The starting design was a 126-residue nanobody that sat against its target, a bacterial HicB-like antitoxin domain-containing protein, mainly through CDR3. Every structure and every change in binding described here came from computer prediction, with nothing measured at the bench.

Target sequence: MMNSRHLQYNVIFRPEPEGGFTALVPSLAGCISFGKDLSKAKEMIIDAIQGYLASLQKHGEPIPSDDENFVSSISIPKSLKAHYA

Starting nanobody: QVQLVESGGGLVQAGDSLRLSCAASGRIPKHQVDGWFRQALGKEREFVAVIISSLGLTYYTDSVKGRFTISRDNAKNTVYLQMNSLKPEDTAVYYCARRDTLEGFYPYDPGLFDYWGQGTQVTVSS

Structure prediction before any mutation:
Amino acid sequence: MMNSRHLQYNVIFRPEPEGGFTALVPSLAGCISFGKDLSKAKEMIIDAIQGYLASLQKHGEPIPSDDENFVSSISIPKSLKAHYA
Amino acid sequence: QVQLVESGGGLVQAGDSLRLSCAASGRIPKHQVDGWFRQALGKEREFVAVIISSLGLTYYTDSVKGRFTISRDNAKNTVYLQMNSLKPEDTAVYYCARRDTLEGFYPYDPGLFDYWGQGTQVTVSS
Repeated sequence: MMNSRHLQYNVIFRPEPEGGFTALVPSLAGCISFGKDLSKAKEMIIDAIQGYLASLQKHGEPIPSDDENFVSSISIPKSLKAHYA
Repeated sequence: QVQLVESGGGLVQAGDSLRLSCAASGRIPKHQVDGWFRQALGKEREFVAVIISSLGLTYYTDSVKGRFTISRDNAKNTVYLQMNSLKPEDTAVYYCARRDTLEGFYPYDPGLFDYWGQGTQVTVSS
């Protein structure tokens, strides 16, 4: 069992029209970063996660985790509007 | 140079509403973070609310969720905190704060913010 002692967090990276990536962690409200490229955005969001968790511990707040979460993509046909009443 | 000026504090009774304003000078970066913190007597400064207007995102500390609303008027370069259903535990000096970058942001650490107002007192009597 690898990584069973690590906390897991899902991260959403959004490319920005003017370059760079915004990164956010849905399970940690307000944990957000930006990087000029994907590598920097990853570095910055890891730093933000660590600060967030340290703050939760300092204030005795519960530590959330994505360990049990499953993420997938679901495709929806574009033609649905043609059949709506 | 950025200057932040709070207004709208005062003495109110439990259950009342109050609206704080934070007028800012200077230019608005694309990914600025605007926030409110508060400090009760003898306590550390604590996070209340943040808004990241460029992304349409808001975050609140748990004790104020459903009662407080942060908003921003970009044309006036002003951030608001609408405080409803006030409790004596909300008594504090309220500070607005601003961070000019989104890099490595999380809301709880006052040290992440670059600019601060001088504070406005909110006192809620029972």

Residues are numbered sequentially along each chain, not by an antibody scheme.

CDR3 lay across a strand and a helix of the target. Binder Leu102 and Glu103 packed on the strand from Ile32 to Phe34, while Gly104 and Phe105 made backbone hydrogen bonds to it. Binder Tyr106, Pro107 and Tyr108 gathered around the helix at target Tyr52. In CDR2, Tyr59 covered target Ala29, Gly30 and Ile32, and in CDR1, Lys30 formed a salt bridge with target Glu18. Each step made substitutions in the binder and was compared with the baseline, the best design up to that point.

According to the prediction, Y106Q made the binder no better or worse at holding the target. In CDR3, Tyr106 had packed on target Ala48, Gly51 and Tyr52. Glutamine gave up Ala48 but hydrogen-bonded to Ser55 and the Gly51 backbone, so polar contacts may have compensated for the missing ring. The baseline stayed as it was.

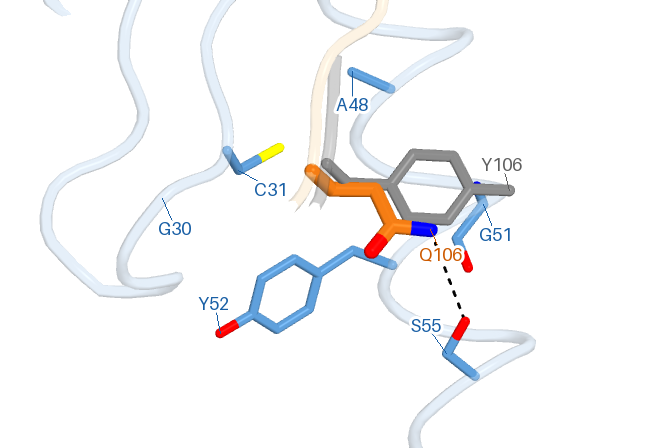
Y106Q, with the old side chain gray, the new one orange, and target residues including Ala48, Gly51, Tyr52 and Ser55 blue. The close-ups each come from a single predicted structure, whose polar contacts are dashed; the discussion ignores those that don't recur across predictions.

Once F105D was made, the binder was expected to grip far more loosely than the baseline. Phe105 had paired its backbone with that of target Ile32, and with aspartate the binder could not be placed reliably. Aspartate can make the same backbone bond, so the cause may have been a charge in largely nonpolar surroundings, or a change in loop shape.

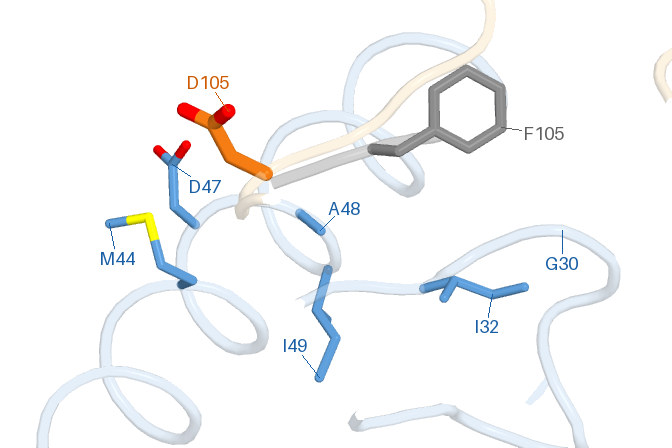
F105D laid onto the earlier pose, with target Ile32, Met44, Asp47 and Ala48.

With H31R, the binder was predicted to bind better. In CDR1, His31 had only grazed target Glu16 and Phe34. Arginine formed a salt bridge with Glu18 and packed on Phe34, and its long, positively charged side chain plausibly suited this acidic patch beside an aromatic ring. H31R entered the baseline.

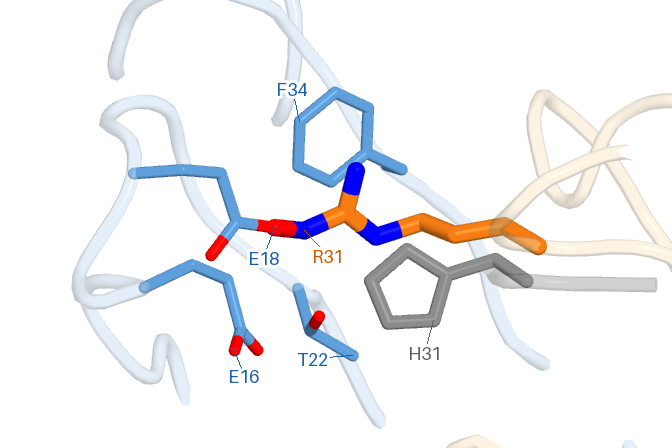
H31R with target Glu16, Glu18 and Phe34.

The prediction had L57Y+F105R making the binder much worse at holding the target. Leu57 in CDR2 had lightly touched target Leu24 and Ile32, and Phe105 had supplied the backbone bond to Ile32. The variant had no trustworthy pose. A second charged residue at 105 was a reasonable suspect, but its effect could not be separated from that of the bulkier residue at 57.

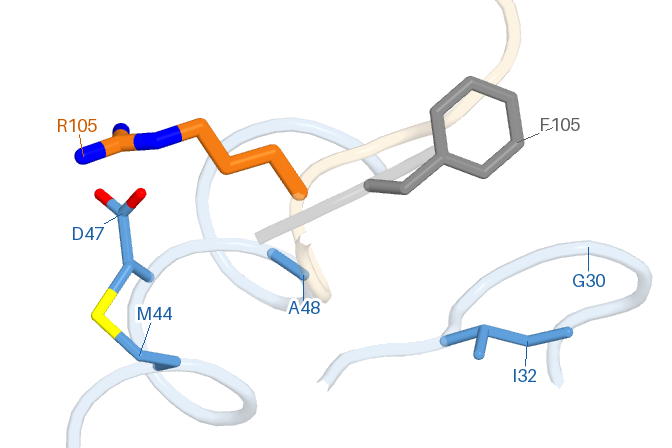
F105R laid onto the earlier pose, with target Ile32, Met44, Asp47 and Ala48.

After F105I, the modelled grip was looser than the baseline's. Isoleucine lost the backbone bond to target Ile32 and made no lasting contact. Binder Tyr106 also came off target Ala48, and Pro107 off Tyr52, although Leu55 gained Thr22. Hydrophobicity alone was evidently insufficient, and the shape of phenylalanine may have helped to seat the loop.

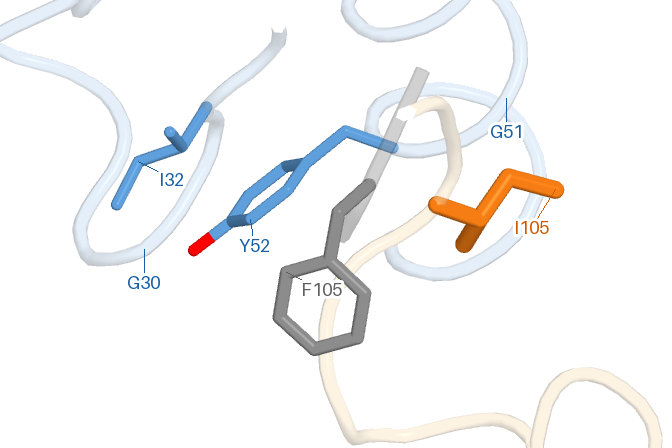
F105I with target Gly30, Ile32, Gly51 and Tyr52.

G104S was predicted to improve binding. Gly104 in CDR3 had made a backbone hydrogen bond to target Ser33. Serine instead engaged the helix, packing on Asp47 and hydrogen-bonding to it and to the Ala48 backbone. Binder Leu55 gained packing on target Thr22, while Pro107 left Tyr52 and the salt bridge from binder Glu44 to target Lys58 disappeared. A small hydroxyl side chain seemed to fit the space and supply a partner for the aspartate. G104S was carried forward.

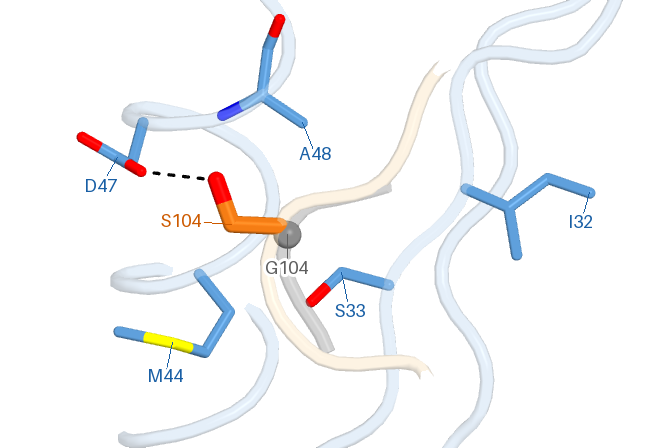
G104S with target Ser33, Met44, Asp47 and Ala48.

By the prediction, L102G left the binder far worse at holding the target. Leu102 had packed on target Ile32 and Phe34, and glycine kept neither contact. Binder Ile52 and Phe105 moved onto Ile32 and Glu103 gained a backbone bond to Phe34, but Tyr59 lost Ile32 and Arg31 lost its salt bridge. Uncovering the hydrophobic strand and making CDR3 more flexible probably outweighed the gains.

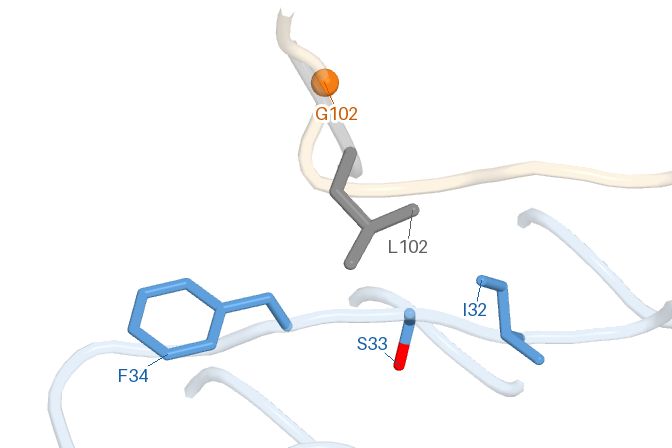
L102G with target Ile32, Ser33 and Phe34.

Once R99K+D109N was made, the computed grip was tighter than the baseline's. Neither CDR3 position touched the target consistently, before or after. Elsewhere, binder Glu103 gained a backbone bond to target Phe34, Leu102 added packing on Ser33, and Leu55 shifted from Thr22 to Glu16. The benefit was presumably indirect, through loop shape or the removal of a negative charge, and could not be assigned to either substitution. Both joined the baseline.

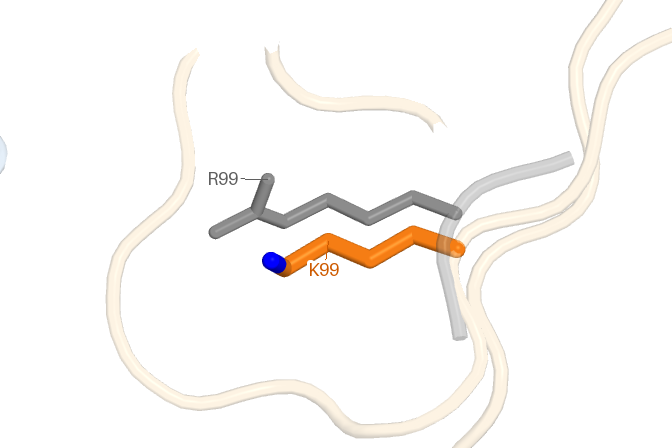
R99K, with no target residue near enough to be drawn.

With Y106R, predicted binding was far worse. Arginine packed on the same target residues as tyrosine had, Ala48, Gly51 and Tyr52, but binder Leu102 lost target Ser33 and Ser104 lost a hydrogen bond to the Met44 backbone. A charge on this uncharged stretch of helix may have been costly and unsettled the neighboring residues.

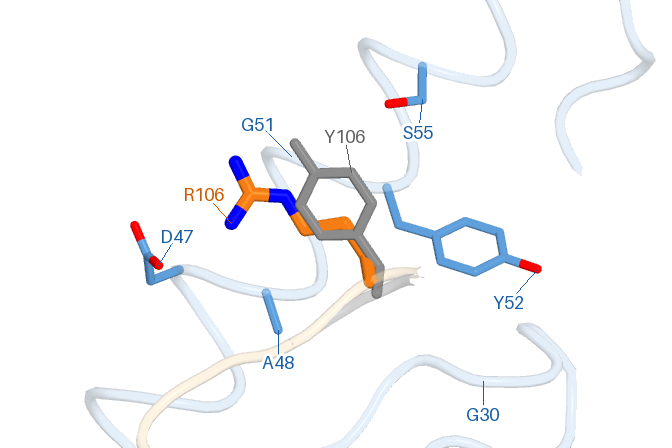
Y106R with target Ala48, Gly51 and Tyr52.

According to the prediction, E103S+P107V weakened the binder's hold. Ser103 kept the backbone bond to target Phe34 but lost the packing that glutamate had made on Met44. Val107 packed on target Gly30 as proline had, and added a backbone bond to it. The shorter side chain at 103 or the loss of proline's rigidity could each have been responsible.

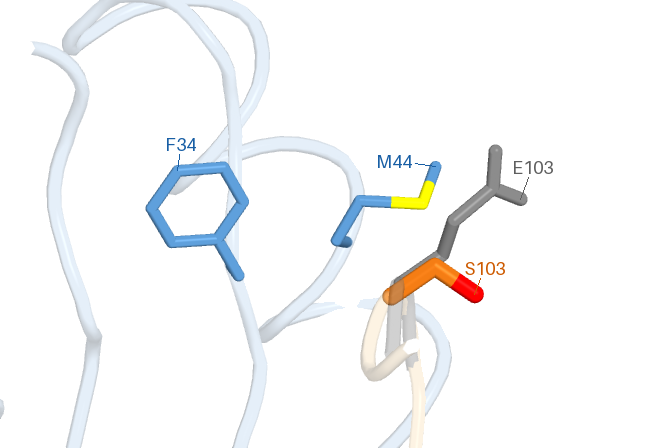
E103S with target Phe34 and Met44.

After Y106S, the binder was expected to grip more loosely than the baseline. Serine touched only target Tyr52, leaving Ala48 and Gly51 uncovered, and was probably too short to span the helix face. New hydrogen bonds from binder Glu44 to target His59 and from the Tyr108 backbone to Ser55 did not make up the difference.

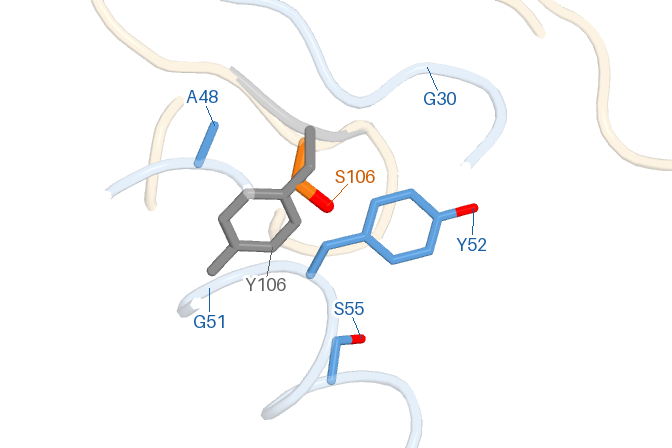
Y106S with target Ala48, Gly51 and Tyr52.

Y59R was predicted to bind much worse. Arginine still packed on target Ala29 and Gly30, as this CDR2 tyrosine had, and the only loss was binder Leu102's contact with target Ser33. The contacts hardly explained so large a drop, though a flexible, charged chain may be a poor substitute for a flat ring on this small nonpolar loop.

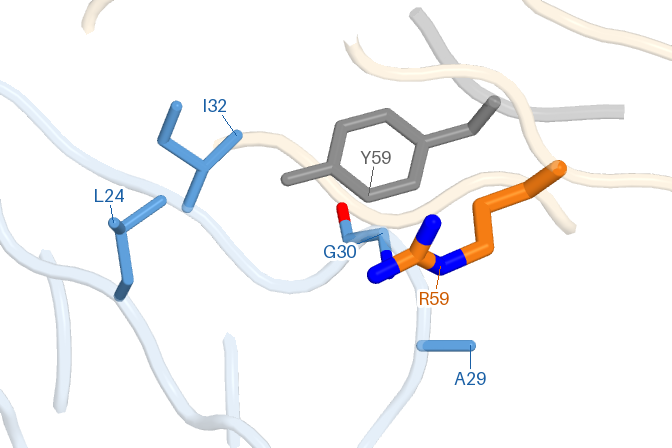
Y59R with target Leu24, Ala29, Gly30 and Ile32.

The prediction made Y59N worse at holding the target. Asparagine kept the contact with target Gly30 but lost Ala29. Together with the arginine result, this suggested that the loop was better covered by a broad, uncharged side chain.

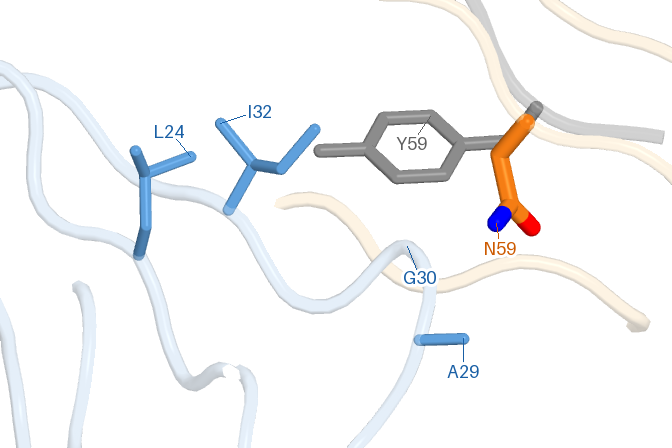
Y59N with target Ala29 and Gly30.

Once F105L+Y108P was made, the modelled grip was far looser than the baseline's. Leu105 preserved the backbone bond to target Ile32, but Pro108 lost both the hydrogen bond and the packing that tyrosine had made with Tyr52. Binder Ser104 also stopped packing on target Met44 and Asp47, and Leu102 on Ser33. Proline may have distorted CDR3 as well as removing a contact, though neither substitution was tested alone.

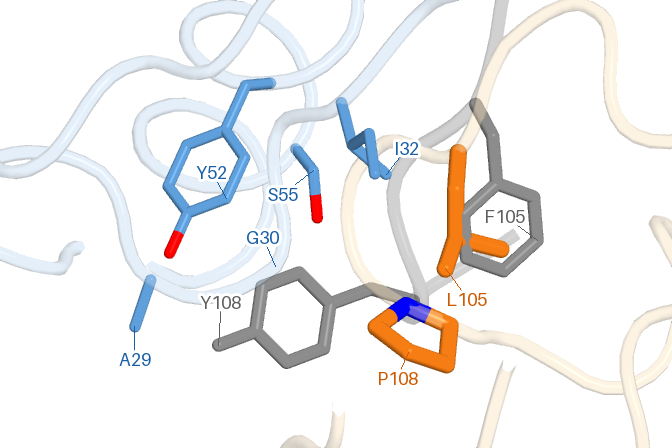
F105L+Y108P with target Gly30, Ile32, Tyr52 and Ser55.

With S104E, the binder was predicted to bind far worse. Glutamate still packed on target Met44 and Asp47 and bonded to the Ala48 backbone, but it lost serine's hydrogen bonds to Asp47 and the Met44 backbone. It also set a negative charge beside Asp47, so repulsion was the likely cause.

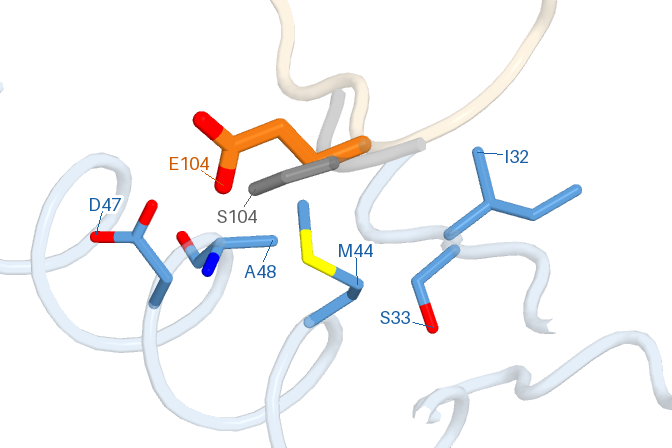
S104E with target Met44, Asp47 and Ala48.

By the prediction, Y106I made the binder worse at holding the target. Isoleucine kept all of tyrosine's packing partners and added target Cys31, and binder Ser104 gained packing on Ala48. However, Leu102 came off target Ile32 and Ser33, and Ser104 lost its bond to the Met44 backbone. The branched side chain may have fitted locally while displacing the rest of the loop.

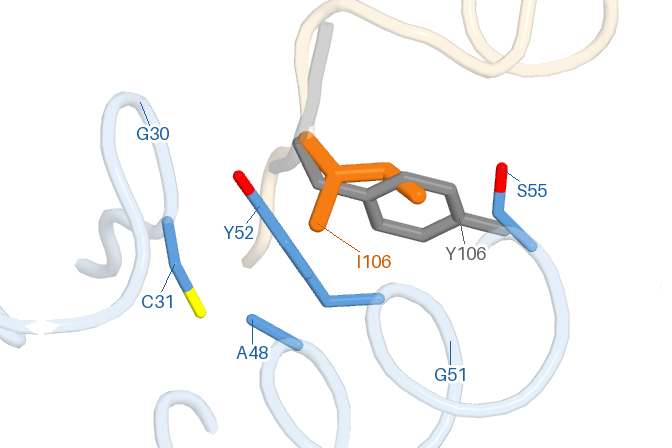
Y106I with target Cys31, Ala48, Gly51 and Tyr52.

After Y106N, the expected grip was looser than the baseline's. Like serine, asparagine reached only target Tyr52 and lost Ala48 and Gly51. It is one carbon shorter than glutamine, which had held its own in the starting design, and that may have put the hydrogen bonds to Gly51 and Ser55 out of reach.

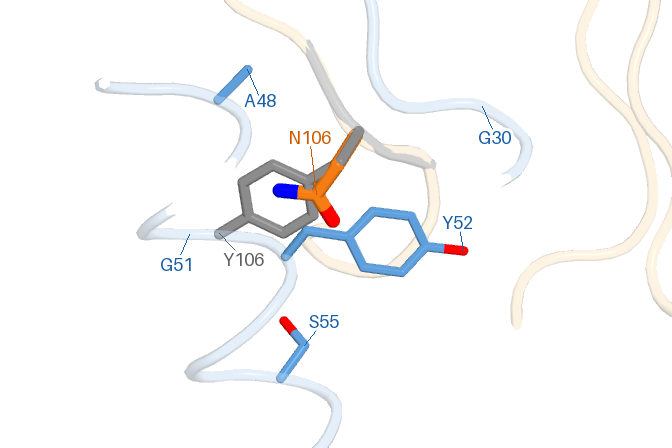
Y106N with target Gly51, Tyr52 and Ser55.

L57E+Y106F was predicted to bind much worse. Leu57 had by then been packing on target Leu24 and Ile32, and glutamate lost both. Nearby, binder Leu55 moved from target Arg14 and Glu16 to Thr22 and Ile32. Phe106 kept Gly51 and Tyr52 but lost Ala48. A charge facing a hydrophobic patch looked the likelier cause, although the missing tyrosine hydroxyl may have contributed.

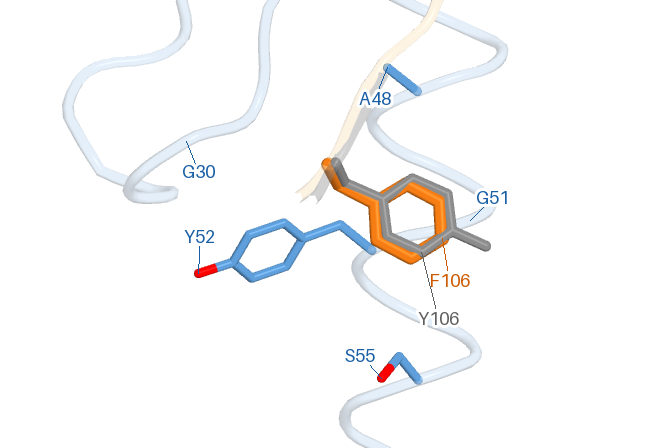
Y106F with target Ala48, Gly51 and Tyr52.

The best design overall carried H31R+R99K+G104S+D109N. It was predicted to bind far better than the starting nanobody, with moderate confidence in the modelled interface. In that model Arg31 still packed on target Phe34, but its salt bridge to Glu18 was absent.

Final nanobody: QVQLVESGGGLVQAGDSLRLSCAASGRIPKRQVDGWFRQALGKEREFVAVIISSLGLTYYTDSVKGRFTISRDNAKNTVYLQMNSLKPEDTAVYYCARKDTLESFYPYNPGLFDYWGQGTQVTVSS

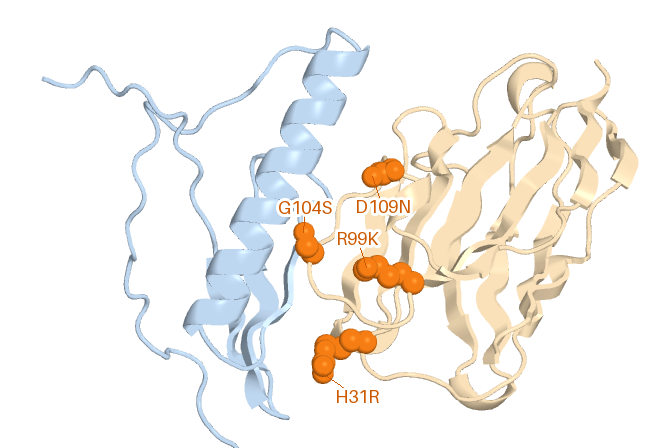
The whole final complex, with the target pale blue, the binder pale orange and the side chains that differ from the start as orange spheres.

The predictions favored a binder whose CDR3 gripped the target's Ile32 to Phe34 strand and the neighboring helix together. On the strand, that meant a hydrophobic side chain such as Leu102 and backbone pairing from positions 103 and 105, with phenylalanine preferred at 105. On the helix, they favored a small hydrogen-bond donor at 104 beside target Asp47, and at 106 an uncharged side chain that spanned the surface without shifting the loop, either tyrosine or, in the starting design, glutamine. Around the edge, they favored Tyr59 over the target's Ala29 and Gly30, Arg31 on Phe34, and the Lys99 and Asn109 pair within CDR3. Leu57 on target Leu24 and Ile32, and Tyr108 on Tyr52, also looked worth keeping, though both were changed only in pairs. The predictions disfavored an acid at 104, the charged residues tried at 59, 105 and 106, short or branched side chains at 106, and removal of the side chain at 102.